The target is a DUF4890 domain-containing protein from Sphingobacteriaceae.

Target sequence: MKKLFYTLIFVVIGFTASYAQTAPGKYDKVVAAEVAKLDAIVKITEDQKPKLAALELDRQTRRGEMKALGENATDEQKASMKQWYKDYEAKVAAILTPEQFKTYKEAKAKEKAEAEAKKAAAKQ

Starting binder sequence: SARMIRIITITRLIRITRELIDYLEERIKKDPDDAMAKSLLSDSYSAEKSLEAMLAIVKAEDTPEVAQAADDLIEIAEILIENTQDALGL

Predicted complex (target, then binder):
């Protein structure tokens, strides 16, 4: 059981390292890690991979843009950023099939539940 | 040693990630419509899980493959934490 768990983690990290070597940039390893995680969860197709990578790059770049604007961000810029994040799951759903999107949402809920369970156990 | 430095670094990154999770959960409690905070929280849960798994692996094995995987994850986690702090104005 522990060996299978370690194998799964190494597979995700190994795919990330391989992908990142072909597309160097500030966020390349982060984007590759997200695509590899999605592939492990929902088995995405080769056509879906570049679309999900582009979406993840946009998501990470927008966080960096908030820092660059900093105290100078207008109310309109802040509102546009909030709206982009509200639309984010619709963007993911547009790339995935309905079955893949259901599995994706279930995996996110499981990660949240696992984190909550760990916090509860640590308090005991 | 390089292995001990990795263990110390991963342990520190876990602590920072847990602090970000606590902050984000409180922020979402006060504003349940904060879609950016929800996105950041989801990233933080995933990062904590990956860092904890890597810490266990680094403690169990001292091979060049484990060392490279740990260094890659540390780099990814540091970028994600920085972007999360930047988005939150921390």
């Amino acid at each position: 059981m522990k060996k299978l768990f370690y194998t799964l983690i190494f597979v995700v990290i190994g795919f990330t390292a391989s992908y990142a070597q072909t597309a160097p940039g500030k966020y390349d390893k982060v984007v590759a890690a997200e695509v590899a995680k999605l592939d492990a969860i929902v088995k995405i197709t080769e056509d879906q991979k570049p679309k999900l990578a582009a979406l993840e790059l946009d998501r990470q770049t927008r966080r960096g843009e908030m820092k660059a604007l900093g105290e100078n961000a207008t109310d309109e810029q802040k509102a546009s950023m909030k709206q982009w994040y509200k639309d984010y799951e619709a963007k993911v759903a547009a790339i995935l099939t309905p079955e893949q999107f259901k599995t994706y949402k279930e995996a996110k809920a499981k990660e949240k539940a696992e984190a909550e369970a760990k916090k509860a156990a640590a308090k005991q | 040693s390089a292995r001990m430095i990795r263990i110390i670094t991963i342990t520190r990154l876990i602590r920072i990630t847990r602090e970000l999770i606590d902050y984000l959960e409180e922020r979402i409690k006060k504003d349940p419509d904060d879609a950016m905070a929800k996105s950041l929280l989801s990233d933080s849960y995933s990062a904590e899980k990956s860092l904890e798994a890597m810490l266990a692996i680094v403690k169990a094995e001292d091979t060049p493959e484990v060392a490279q995987a740990a260094d890659d994850l540390i780099e990814i986690a540091e970028i994600l934490i920085e972007n999360t702090q930047d988005a939150l104005g921390l």

All structures and binding effects here are computed estimates, and none has been tested by experiment.

## Variant 1: E65→Q

Binder E65, in helix 3, only grazes target F10. All told, the E65→Q variant is predicted to bind about as well as the starting design, which remains the current lead. Q65 makes no lasting target contact, so the charge here seems to matter little.

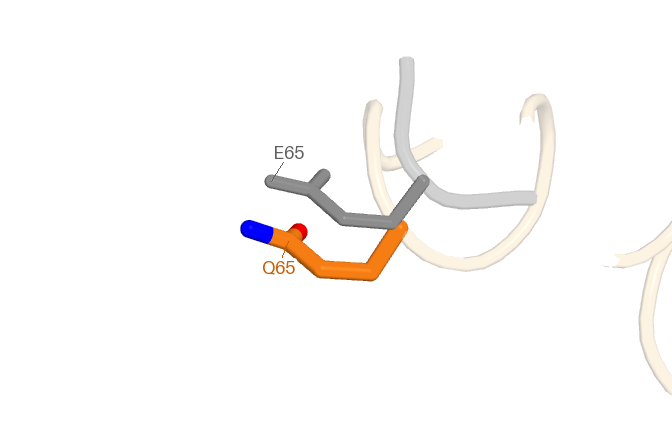
E65→Q, with no target residue near enough to draw; close-ups show the old side chain in gray, the new one in orange and target residues in blue. Only one of the repeated predictions is pictured each time, with dashes for its possible hydrogen bonds; some don't hold up in repeat predictions, and the text doesn't count them.

## Variant 2: D43→T/A56→W/N83→Q

In binder helix 2, D43 forms salt bridges with target R59 and R63, and A56 brushes target Y6. In helix 3, N83 lies against target Y27 and R63 and hydrogen-bonds to Q60. Predicted affinity after these mutations: sharply reduced. The variant has no reliable modeled placement, so its contacts cannot be read. Losing the aspartate's charge pairing is a plausible cause, but the mutations are not separated.

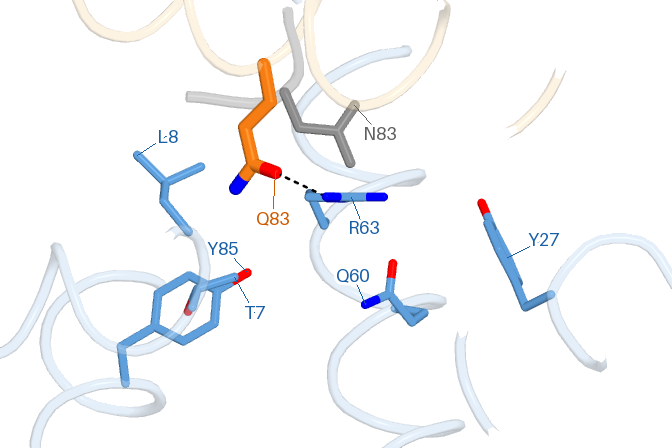
N83→Q, with target Y27, Q60, R63 and Y85.

## Variant 3: A35→L

Binder A35, in helix 2, rests against target Y85 and K86. A35→L on the target: a probable wash in the prediction. Leucine meets the same residues, and binder N83 adds a hydrogen bond to target Y27. Extra hydrophobic bulk apparently fits but earns nothing, and the starting design stays.

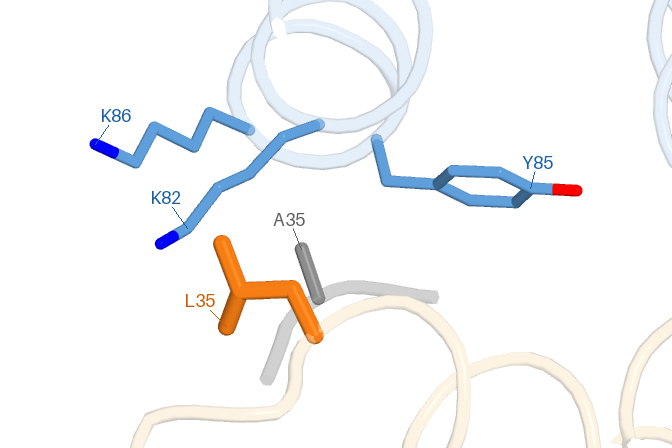
A35→L, with target K82, Y85 and K86.

## Variant 4: M36→W/A60→R/V66→M

Binder M36 (helix 2) contacts target Y85, A60 (helix 2) skims target Y6, and V66 (helix 3) contacts target F10. This variant is predicted to be a worse binder than the current lead. W36 reaches target M66 as well as Y85, and the new binder methionine keeps the F10 contact. R60 hydrogen-bonds to target Y6 but puts positive charge near K2. Binder E48 gains a salt bridge to target K118, while N83 loses its bond to the target's Q60 backbone. The repulsion or the lost bond may contribute, though no single mutation can be blamed.

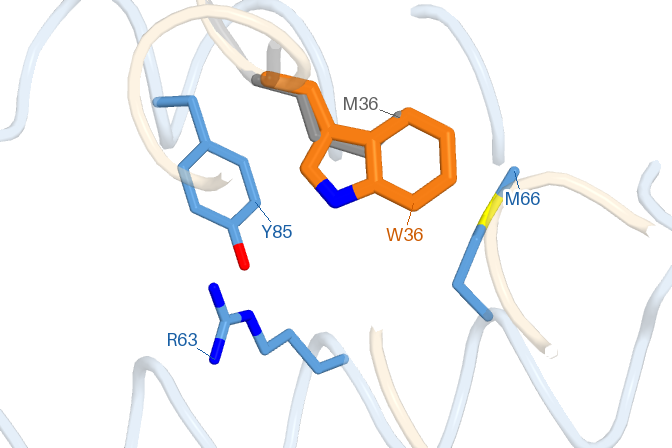
M36→W, with target R63, M66 and Y85.

## Variant 5: A35→E/E65→Q/A87→F

Binder A35 sits against target Y85 and K86, E65 is at the margin of target F10, and A87, in helix 3, contacts target R63. All told, this variant is predicted to bind more strongly, and it becomes the current lead with all three mutations.

The contacts do not readily explain the gain. E35 keeps alanine's partners, and neither Q65 nor F87 holds on to the target. Binder M36 picks up target R63, but L80 leaves target V30 and N83 loses its hydrogen bonds to target Q60. E65→Q was neutral alone, which points to the other mutations. Glutamate may suit the nearby target lysines, although no salt bridge appears.

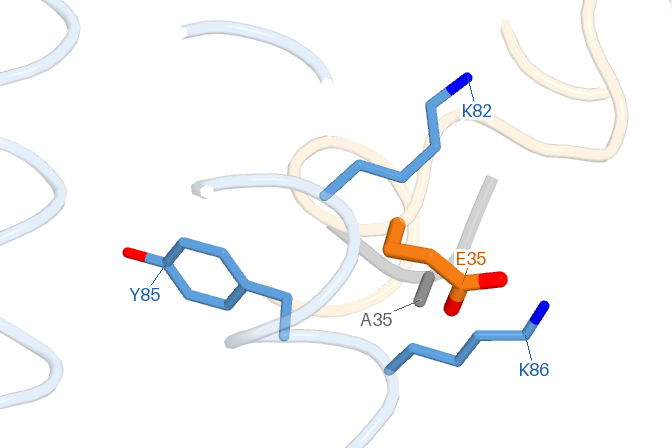
A35→E, with target K82, Y85 and K86.

## Variant 6: K49→H/I57→V/L80→E

In binder helix 2, K49 pairs with target E114 and I57 contacts target Y6; in helix 3, L80 grazes target R63. Predicted affinity after these mutations: essentially unchanged, so none is kept. H49 replaces the salt bridge with a hydrogen bond to E114 and leans on target E111, perhaps a fair exchange. V57 only brushes target Y6 and F10, E80 only brushes V30, and binder I76 loses its V30 contact.

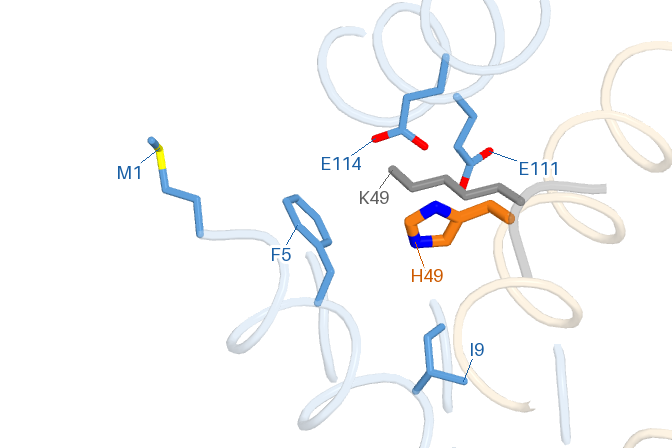
K49→H, with target F5, E111 and E114.

## Variant 7: D43→V

Binder D43 bridges target R59 and R63. D43→V on the target: a probable large impairment, by prediction. No dependable bound arrangement emerges. This mutation stands alone, so the loss belongs to position 43. Valine cannot balance the arginines' charge, and as a β-branched residue it is also a modest helix former. The result suggests that D43→T could have sufficed to undo variant 2.

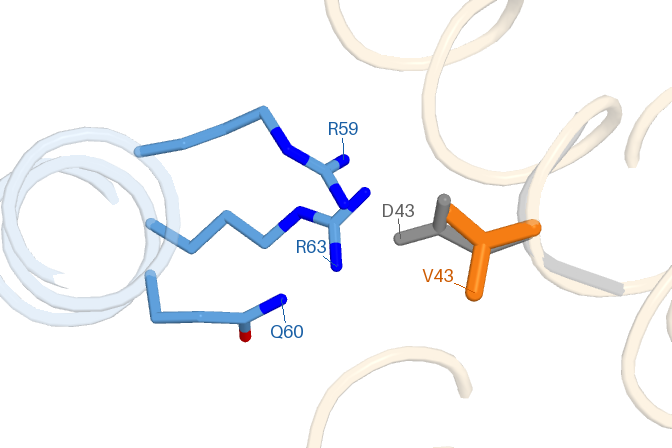
D43→V, overlaid on the current lead's pose, with target R59, Q60 and R63.

## Variant 8: S39→D

Binder S39, one helical turn from D43, hydrogen-bonds to target R59 and R63 and lies against Y85. The S39→D variant is predicted to be a better binder than the current lead and replaces it. Aspartate forms salt bridges with both arginines and keeps the Y85 contact. The binder shifts on the target, and its E35 slips off target K86. The likely benefit is charge complementarity: a carboxylate now meets a positive patch that previously received only neutral hydrogen bonds from this position.

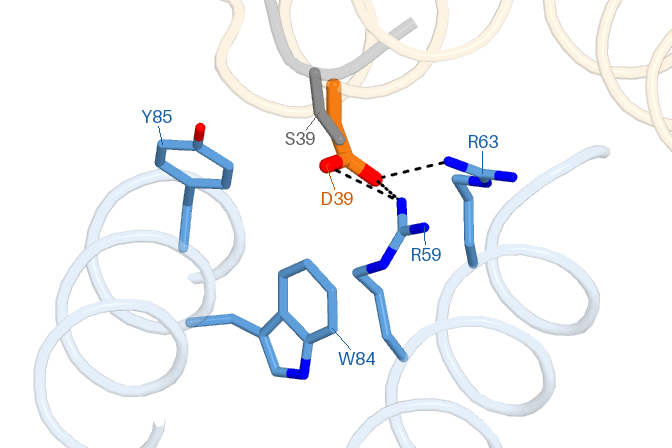
S39→D, with target R59, R63, W84 and Y85.

## Variant 9: L40→E

Binder L40, in helix 2, lies against target R63. All told, the L40→E variant is predicted to bind more weakly. E40 keeps that contact and even adds a salt bridge to R63, but binder M36 loses R63 and D72 no longer packs against target K29. With binder D39 and D43 already paired to this arginine, another acid may crowd negative charge while removing useful nonpolar surface.

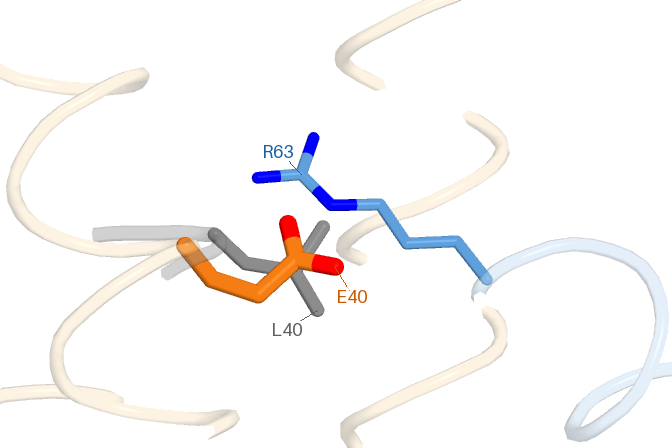
L40→E, with target R63.

## Variant 10: L40→K

The current lead still has L40 against target R63, and here it becomes lysine. Predicted affinity after L40→K: greatly reduced. K40 brings like charge close to R63, while binder M36 and I79 lose target R63 and Y27, respectively. Since either charge does worse than leucine, the position probably favors nonpolar packing along the arginine, with repulsion making lysine the costlier choice.

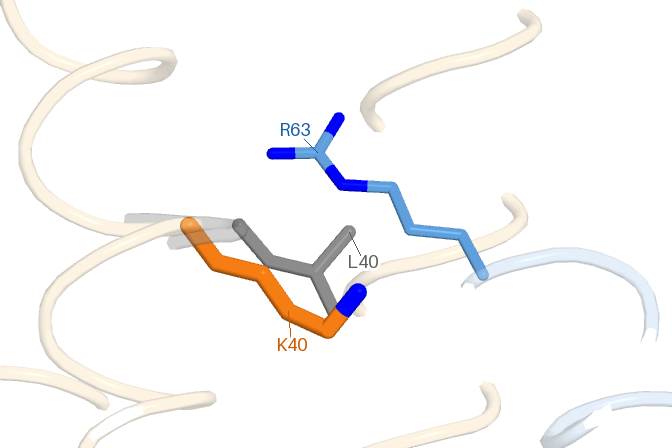
L40→K, with target R63.

## Variant 11: D31→Y

Binder D31, in the loop before helix 2, forms a salt bridge with target K78. D31→Y on the target: a probable wash in the model, leaving the current lead in place. Tyrosine finds no stable partner. The lost pair is probably exposed to water, where salt bridges often contribute little.

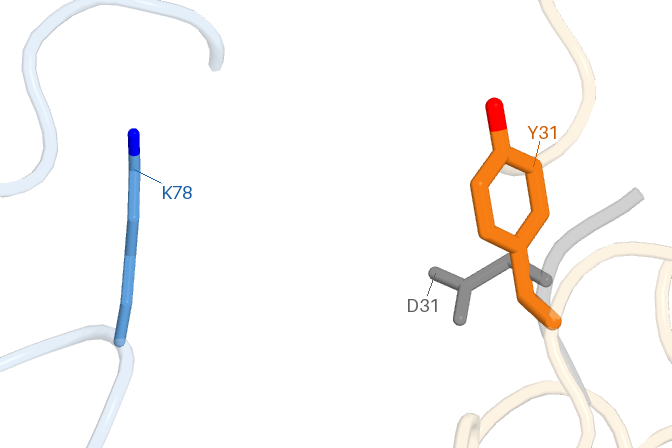
D31→Y, with target K78.

## Variant 12: E35→Q/I57→F/L80→V

Binder E35 contacts target K82 and Y85, I57 nestles among target F5, Y6 and I9, and L80 skims target R63. This variant is predicted to be a much worse binder than the current lead. Q35 meets target Y85 and K86, F57 keeps F5 and Y6 but loses I9, and V80 has no lasting partner. Binder D72 and I79 also stop packing against target K29 and Y27. A rigid ring may fit poorly at 57, or the charge at 35 may be missed; the variant cannot distinguish these.

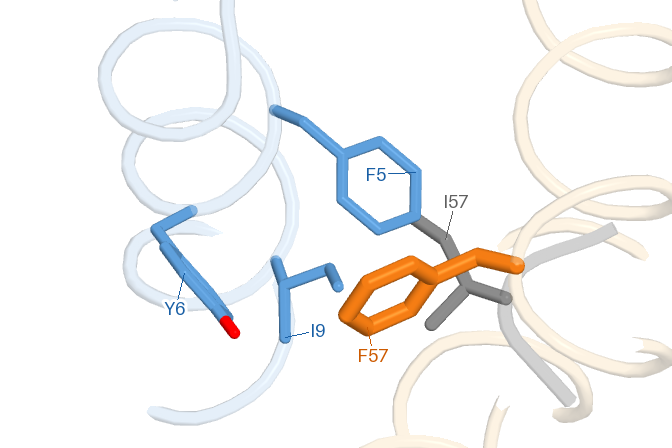
I57→F, with target F5, Y6 and I9.

## Variant 13: D33→A/D43→S/M54→F

Binder D33, in a loop, pairs with target K82, D43 pairs with target R59 and R63, and M54, in helix 2, grazes target I9. All told, this variant is predicted to bind far more weakly. Its position on the target is too uncertain to assign contacts. The other mutations may contribute, but threonine, valine and serine at 43 now share this result, suggesting that a hydroxyl cannot stand in for the carboxylate.

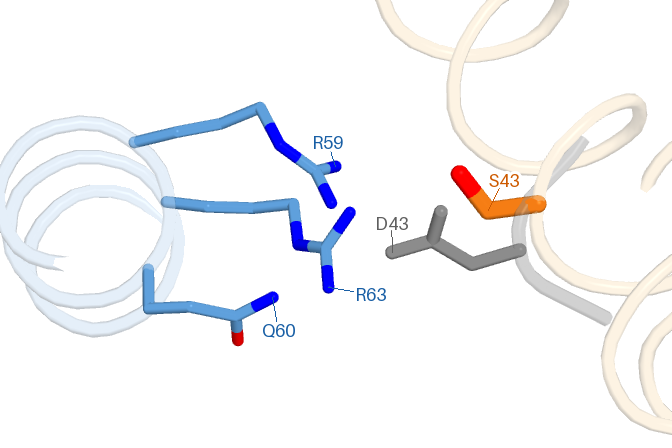
D43→S, overlaid on the current lead's pose, with target R59, Q60 and R63.

## Variant 14: D39→L/D72→A/E82→D

Binder D39 bridges target R59 and R63 and touches Y85. In helix 3, D72 pairs with target K29 and E82 brushes target K26. Predicted affinity after these mutations: steeply reduced. L39 packs among target R59, Y85 and Y88 without any charge pairing, A72 merely grazes target T16, and D82 gains a salt bridge to target K67. Binder L40 and D43 both lose their hold on target R63, and D43 ends up near the like charge of target E34. Disruption around the arginines is a likely cause, though losing the K29 pair may add to it.

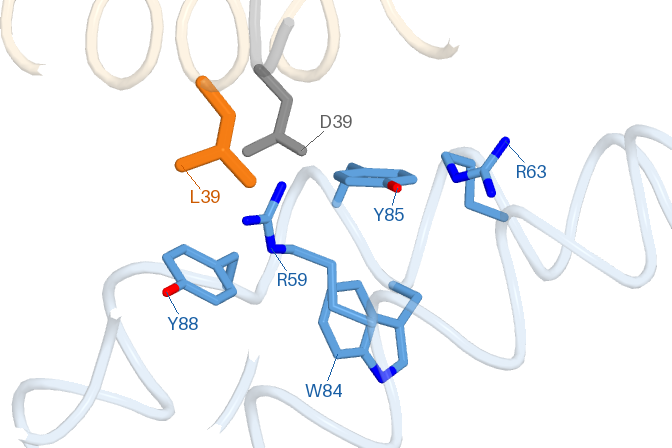
D39→L, with target R59, R63, Y85 and Y88.

## Variant 15: M36→Q

Binder M36 contacts target R63, M66 and M81. M36→Q on the target: a probable wash, as computed, and it is not kept. Glutamine settles against target Y85 instead. Its similar length and flexibility may let it find a comparable resting place.

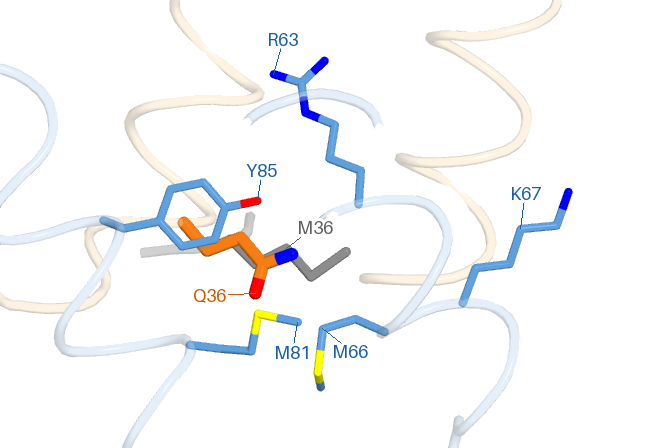
M36→Q, with target R63, M66, M81 and Y85.

## Variant 16: R27→K

Binder R27, in helix 1, touches target G70 and hydrogen-bonds to its backbone. The R27→K variant is predicted to be about as good a binder as the current lead, which stays. Lysine makes no persistent target contact, so the arginine's bond appears dispensable.

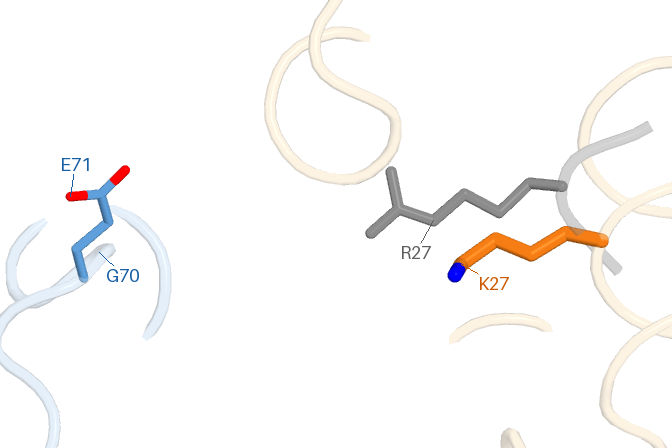
R27→K, with target G70 and E71.

## Variant 17: E61→F

Binder E61, in the loop after helix 2, is only just in reach of target Y6. All told, the E61→F variant is predicted to bind no differently, and it is set aside. The ring does not settle against Y6 or any other target residue, so the added hydrophobic surface probably goes unused.

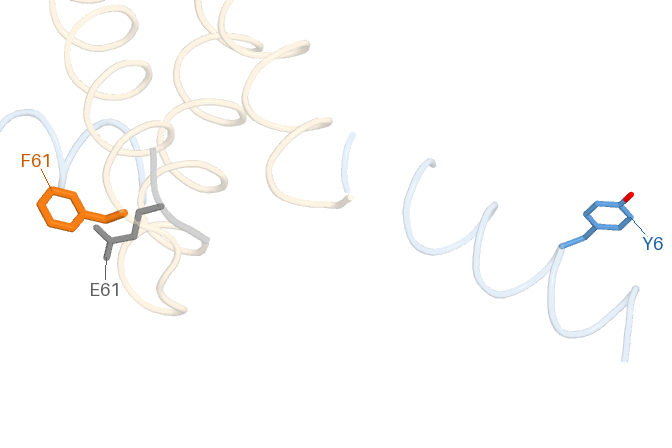
E61→F, with target Y6.

## Variant 18: N83→Q

In the current lead, binder N83 makes only glancing contact with target K26, Y27 and K67. Predicted affinity after N83→Q: improved, making this the current lead. Q83 hydrogen-bonds to target Q60 and R63 and lies against R63. The extra methylene probably lets the amide reach partners that asparagine no longer engages. Binder E35 also regains target K86, but it does so in neutral and weaker variants too. The same mutation was part of variant 2, where the loss of D43 may have masked any benefit.

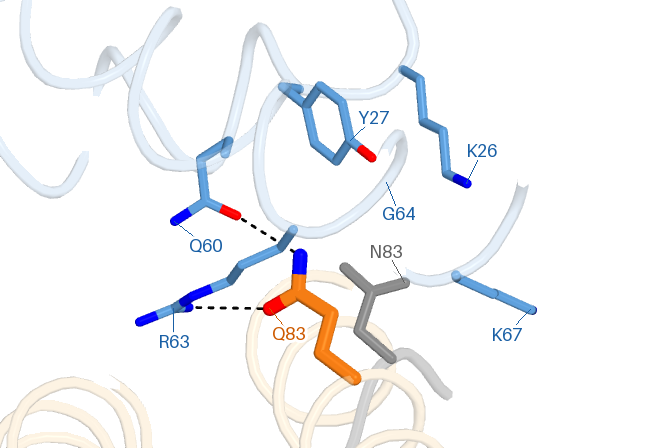
N83→Q, with target K26, Y27, Q60, R63 and K67.

## Variant 19: S42→E/Y45→Q/A60→K

In binder helix 2, S42 hydrogen-bonds to target K108, Y45 lies against target K112 and A115, and A60 has no regular partner. These mutations on the target: a probable wash in the prediction, so none is carried forward. E42 forms a salt bridge with K108, Q45 keeps only A115, and K60 stays unengaged. Binder E48 pairs with target K118, while E52 and I57 lose packing against target K118 and I9. Gains and losses may cancel.

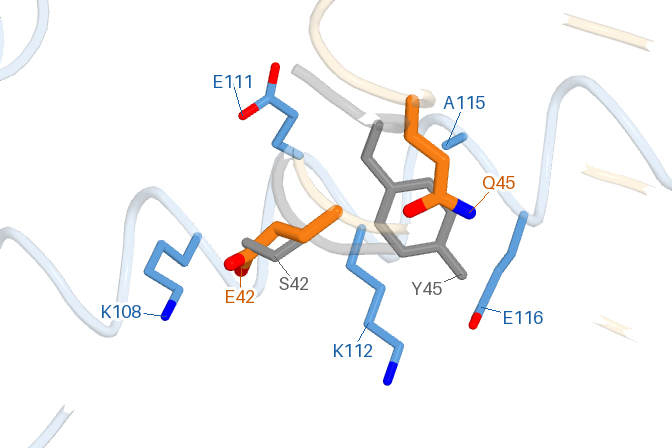
Y45→Q and S42→E, with target K108, K112 and A115.

## What the predictions favor

The best design is variant 18, carrying A35→E/S39→D/E65→Q/N83→Q/A87→F. It is predicted to bind far better than the starting design, with a confidently modeled interface.

Final binder sequence: SARMIRIITITRLIRITRELIDYLEERIKKDPDDEMAKDLLSDSYSAEKSLEAMLAIVKAEDTPQVAQAADDLIEIAEILIEQTQDFLGL

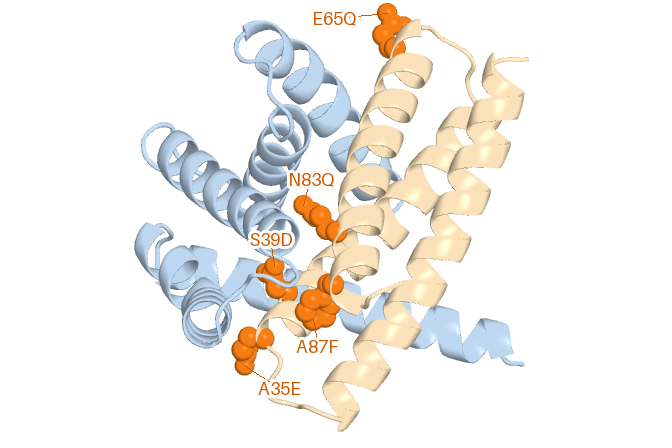
The final complex, with the target in pale blue, the binder in pale orange and side chains that differ from the start as orange spheres.

The predictions favor a binder organized around target R59 and R63. Aspartates at binder positions 39 and 43 pair with both, leucine at 40 supplies nonpolar packing against R63, and glutamine at 83 reaches R63 and target Q60. Binder E35 and M36 cover neighboring target Y85.

Around this center, binder acids face target lysines: D22 and E25 meet K119, E52 meets K118, D72 and E75 meet K29, and E82 and D86 meet K67. Nonpolar binder A53, M54 and I57 cover the target's F5, Y6 and I9 patch, A69 meets I13, and I76 and I79 meet V30. None of these outer positions is tested alone, so their individual worth is uncertain.

The predictions argue against removing the acid at binder 43 or placing either charge at 40, and less directly against leucine at 39. Mutations at binder 27, 31, 61 and 65, and glutamine at 36, make little predicted difference. Bulk or a new salt bridge is not enough in itself; the favored side chains match the charge and reach that the target's arginine patch calls for while preserving the packing beside it.